A methionine on one helix of eukaryotic heat shock protein 70 sat at the heart of this binding site, with hydrophobic neighbours beside it and several acidic side chains nearby. A nanobody directed at that surface was varied one replacement at a time, and each variant was compared with the reference, meaning the best design so far. All structures and outcomes here are predictions, with no affinity measurements behind them.

The target sequence: MATEKAPAIGIDLGTANSCVGVFRNGEVEIIANDQGNRTTPNYVGFTDTKILIGESAKNQVAMNPNNTIFDVKRLIGRRFTDDNVQSDMKHWPFTVINQGGKPMLQVDYMGEKRTMAPGEISSMVLTKLKESAESHIGQKINNAVITVPAYFNDAQRQATKDAGMTAGLNILGIINDPTAAALRGT

The starting nanobody, numbered sequentially rather than by an antibody scheme: EVQLVESGGGVVQPGGSLRLSCAASGFTSFFSGMYWYRQAAGIERELIARISIFGIADYVDSVKGRFTISRDNSENTMYLQMNSLRAEDTGLYYCAKSGFDEGTYRYIIIWGQGTLVTVSS

Computed backbone of the complex, before any changes:
């Protein structure tokens, strides 16, 4: 029992939603989250007392717009001056600041301002997905692959890998969305 | 400026207990998992316990049931309660956490200096 290896997981870290699947028997099983949904919103909410991930964060965004973070896939691995970043900032209710040429998020958490990179937000979602998979299979998970859009450049891919490491995962690979059919569910 | 500082190591008899602490300072990445590693003489450093930002703990089999990891997110501090210590638990204990390196704009693993635990009669 102690020598049995846990299966690897695959994570589709999407713009609006993410999903996780477990690889076993040559196939991928998509894991429902703790609310029975096969996808989890890419929302992270910061409050006076706690961090909310997924549906719970999204459900309170109207009451907490400045401290509910979403769309971080549009920031990860980019420069602050990228035209797309500057354009997107006009539509977000949360604060994005320039730190050393890189976009950083600023929120109020437990009564204090906190600054974090987009990858840190992604790592919180990745941690949630990892722990959902662990609950489903009854084993701790170490190994993962993460899907990204085919257009991600090296910096965006590395930032995604770093986010996985921060979530406590050994990232076996960063793979393209069209080639990761097993992670999307059928 | 980014630091992990372990404390609480020492010499203890078999069957004894120790409580290790790891204080993190200077991190911008407050919301990452924290880890305890152990390195015995002549052996590669091994992960022995981890705890997520949500407080979910995981252990290797050799310490399960004897060691308890916990964390205080408000103080950015992690603890390892070690009970029923054995001679094979002797080693240098490191804490680890993800840290943001502004020079490379990347997250890297930050290590403490280690605290020595010696279990001998």

At step 1, it seemed that R50L, in the binder's CDR2, left predicted affinity lower. The arginine had formed a salt bridge with target E134, despite lying near the positive charge of K130. Leucine cannot make that bond, and the variant had no reliable placement on the target.

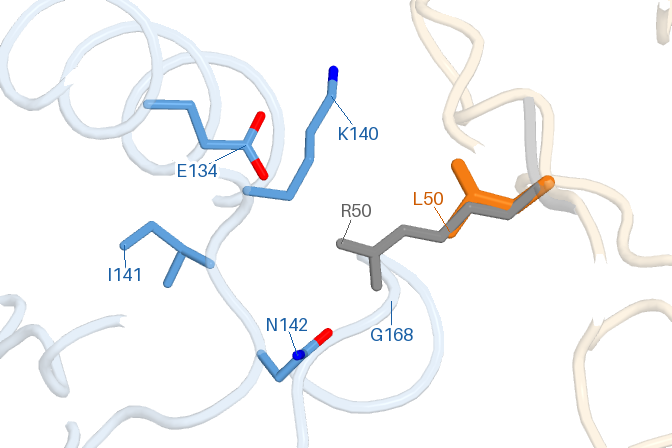
R50L laid onto the reference pose, with the old side chain gray, the new one orange and target E134, N142 and G168 blue. In every panel, a dashed line is a polar contact in that particular model; the discussion ignores those that don't recur across predictions.

Consider R50K, which also tended to worsen modelled binding. Lysine kept the positive charge, yet the pose was again uncertain. Charge alone was apparently not enough, which pointed to arginine's longer reach or its ability to donate several hydrogen bonds.

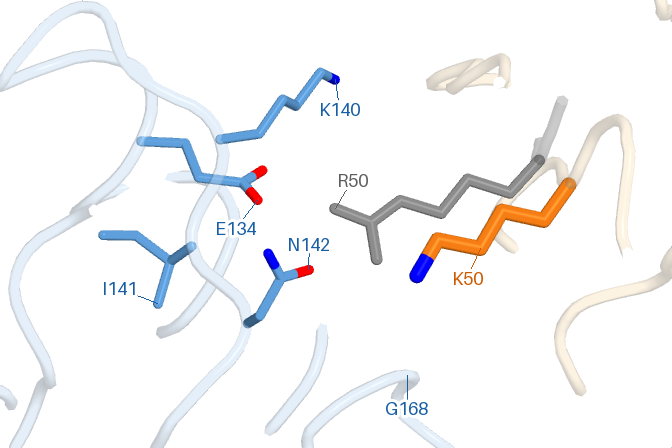
R50K beside target E134, K140, N142 and G168.

In the calculations, R106N in CDR3 was predicted to weaken binding. The arginine had rested against target Q158 and D162, forming a salt bridge with the latter. Asparagine is short and neutral, so losing that pairing was the likely cost, though no dependable structure emerged to confirm it.

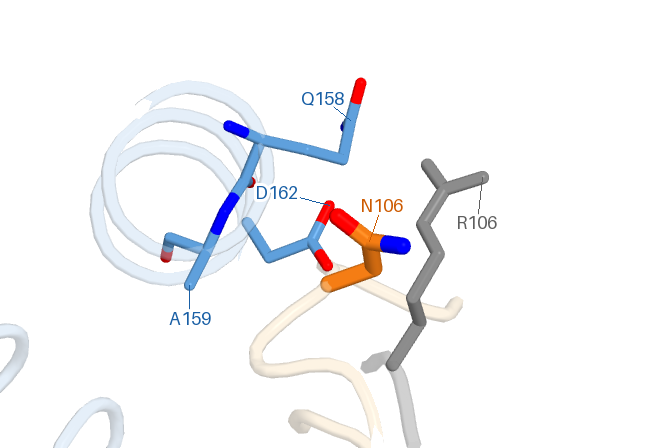
R106N laid onto the reference pose near target Q158, A159 and D162.

F54Y, in CDR2, appeared to lower the expected affinity. The phenylalanine had lain against the target's I53 and T127. The variant's position was unresolved, but an added hydroxyl may have been hard to fit, or to bury without a partner.

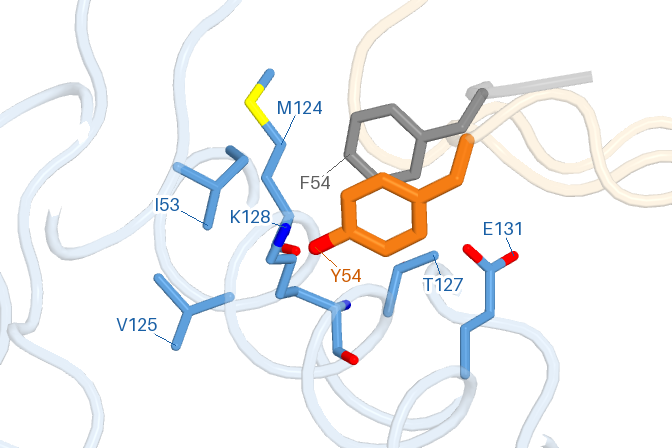
F54Y laid onto the reference pose among target I53, M124, T127 and K128.

Take T28V in CDR1, which tended to worsen predicted binding. Threonine had only grazed target T115 and E120, and exchanging its hydroxyl for a methyl left no trustworthy pose. Such faint contacts did not explain the loss.

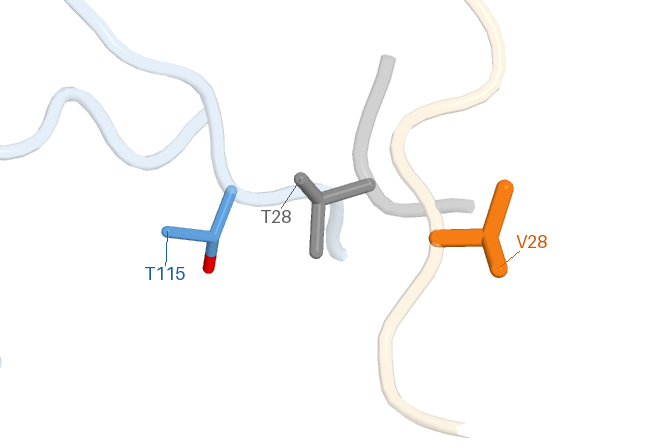
T28V next to target T115.

At step 6, G33V in CDR1 was predicted to strengthen binding greatly. Glycine had scarcely reached target T166, whereas valine made a backbone-to-backbone hydrogen bond with it and nestled against A167 and G168. The branched side chain probably filled empty space, and may also have steadied the loop.

Elsewhere, binder S29 and F31 picked up contacts with target E120, while binder F30 lost its backbone hydrogen bond to that residue. Binder R50 also gave up its salt bridge with target E134. The G33V variant became the reference.

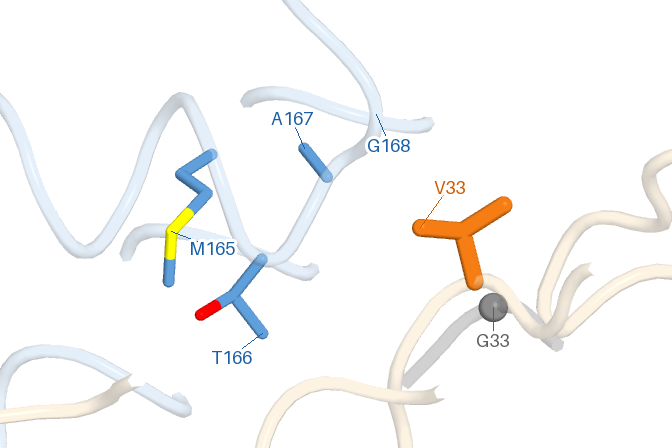
G33V alongside target M165, T166, A167 and G168.

It seemed that S29K, also in CDR1, left computed affinity far lower. Serine had sat against target E120 and hydrogen-bonded to it. Lysine might look like a natural partner for a glutamate, but the variant found no convincing pose, perhaps because there was room only for a short donor.

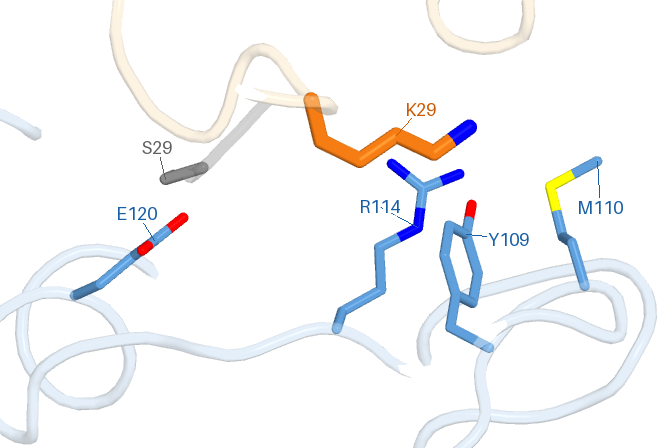
S29K laid onto the reference pose near target Y109, R114 and E120.

Consider Y107R in CDR3, which tended to weaken modelled binding. Tyrosine had touched target A117 and hydrogen-bonded to E120. Arginine instead lay against D162 and M165, bonding to D162 through its own backbone. Binder F100 gained contact with target E120, but S29, F30 and F31 in CDR1 each lost an interaction, and those losses may have outweighed the gains.

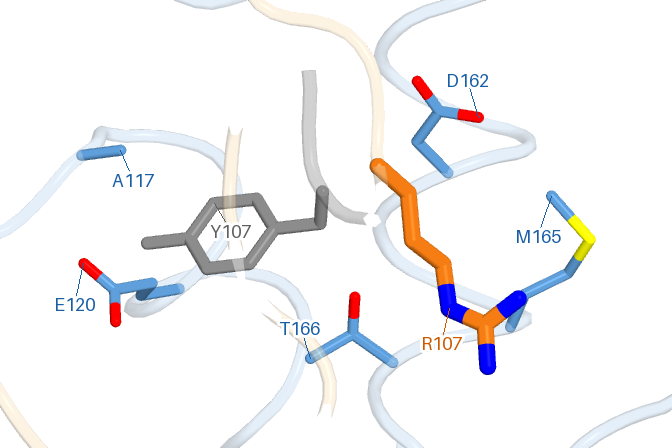
Y107R among target A117, E120, D162 and M165.

Tried again with V33 in place, R50L was predicted to weaken binding sharply. In this reference, arginine hydrogen-bonded to target N142 and to the backbones of I141 and G168. A leucine side chain can supply none of those bonds, a plausible reason why the variant could not be placed with confidence.

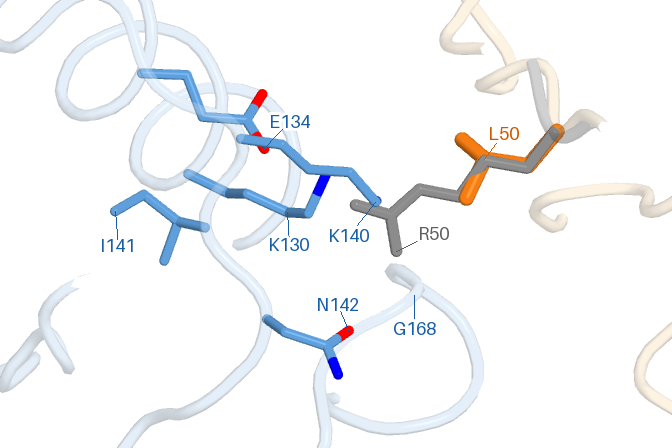
R50L near target K130, I141, N142 and G168.

At step 10, F31Y in CDR1 appeared to leave predicted affinity about where it was. Phenylalanine had contacted target F46, I51, Y109, E120 and the central methionine, M124. Tyrosine kept much of that packing, giving up F46 and E120 while adding M116 and a hydrogen bond to R114. The exchange seemed roughly even, and the reference kept F31.

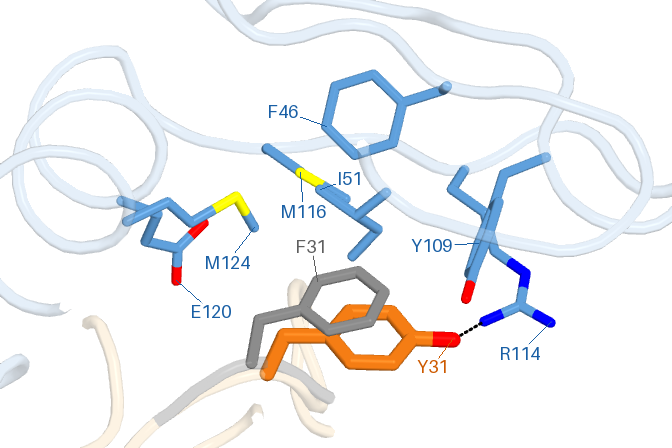
F31Y surrounded by target F46, I51, Y109, R114, M116 and M124.

Take the adjacent replacement, S32N, which made computed binding much worse. Serine had only brushed target T166, so its contacts did not account for so large an effect, and the variant's pose was uncertain. A bulkier residue may have disturbed the shape of CDR1.

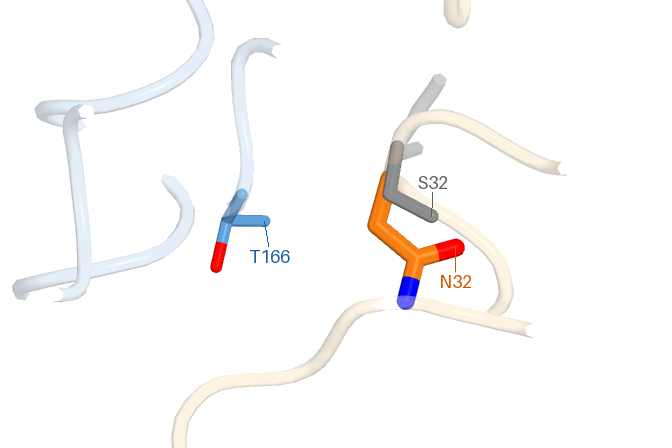
S32N beside target T166.

In the calculations, I56S in CDR2 was predicted to strengthen binding. Isoleucine had leaned on target E131, while serine hydrogen-bonded to K140. A small polar group plausibly suited these charged surroundings better than a hydrocarbon. Other contacts shifted as well, with binder F54 reaching target M124 and binder F100 moving from target M104 to K102. S56 joined V33 in the reference.

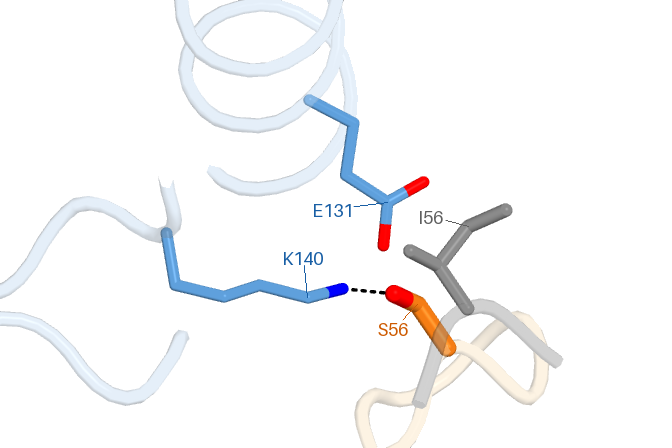
I56S with target E131 and K140.

It seemed that R50S left the expected affinity lower. Arginine's hydrogen bonds to target I141, N142 and G168 disappeared, and serine made no lasting contact in their place. Binder Y105 and Y107 also lost hydrogen bonds. Alongside the leucine and lysine results, this suggested that the position needed both arginine's length and its guanidinium group.

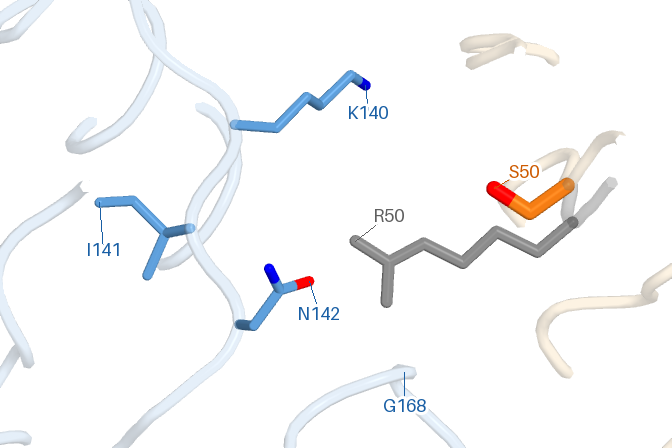
R50S near target K140, I141, N142 and G168.

Consider F100I in CDR3, which tended to improve predicted binding. Phenylalanine had rested on target K102, whereas isoleucine settled against A117, E120 and D162, where its compact shape may have fitted better. Binder S98 gained a hydrogen bond to the backbone of target T166, and binder R106 gained packing against D162. Binder V33 lost its bond to T166 and its contact with G168, so neither appeared indispensable. I100 was carried into the reference.

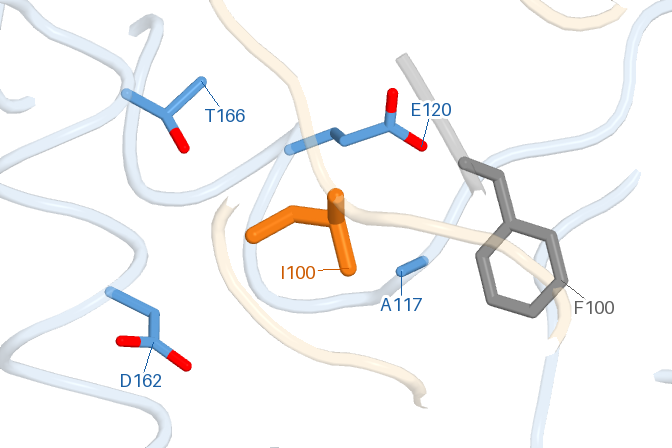
F100I, with the earlier binder laid onto the new pose, among target A117, E120, D162 and T166.

At step 15, S52G in CDR2 was predicted to weaken binding severely. Serine had hydrogen-bonded to target E131, and glycine held no consistent contact. Binder F31, I53 and F54 all lost some packing, despite a new salt bridge between binder D58 and target K140. The hydroxyl probably anchored the loop, and glycine's flexibility may have added to the cost.

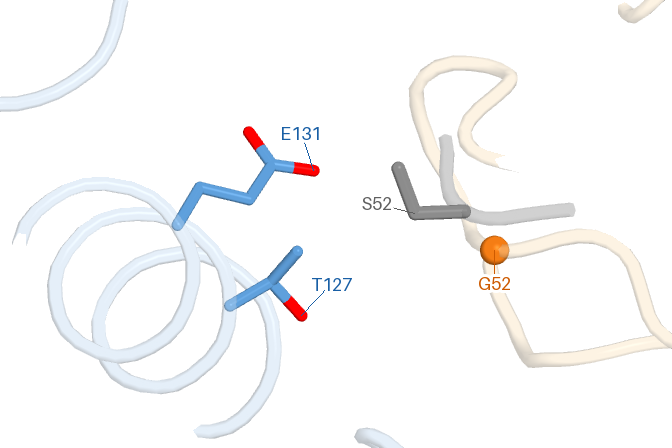
S52G beside target T127 and E131.

The best design overall carried G33V+I56S+F100I. It ranked far above the start, and its interface was modelled with confidence.

Its sequence: EVQLVESGGGVVQPGGSLRLSCAASGFTSFFSVMYWYRQAAGIERELIARISIFGSADYVDSVKGRFTISRDNSENTMYLQMNSLRAEDTGLYYCAKSGIDEGTYRYIIIWGQGTLVTVSS

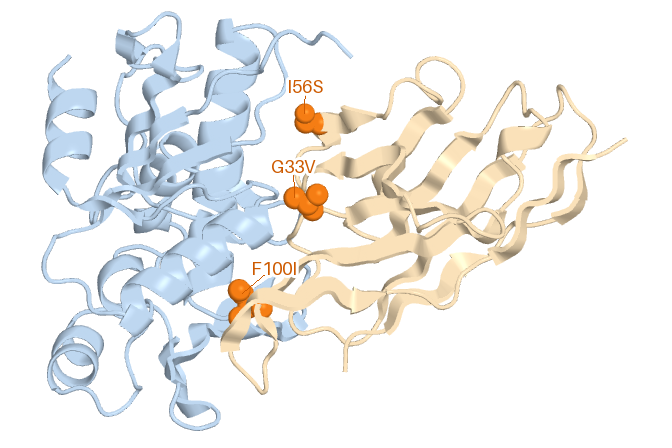
The whole final complex, with the target pale blue, the binder pale orange and the side chains that differ from the start as orange spheres.

For this target, the predictions favored a hydrophobic core bordered by well-placed polar groups. In the core, binder position 31 took either phenylalanine or tyrosine against target I51, Y109 and M124. Binder I53 also touched M124, and position 54 preferred phenylalanine to tyrosine against target I53 and T127. Branched hydrophobic residues did well at two other spots: valine at 33, facing target A167, and isoleucine at 100, facing A117, E120 and D162.

Around that packing, the models favored serines at binder positions 29, 52 and 56, hydrogen-bonded to target E120, E131 and K140 respectively. They also favored arginine at 50, reaching target N142 and the G168 backbone, and at 106, paired with target D162.

The predictions argued against replacing either arginine, removing the side chain at binder position 52, or putting valine at 28 or asparagine at 32, however light their contacts looked. Nor did the site's acidic residues make added positive charge a safe choice: lysine at 29 and arginine at 107 both fared worse than the neutral hydrogen-bond donors they replaced.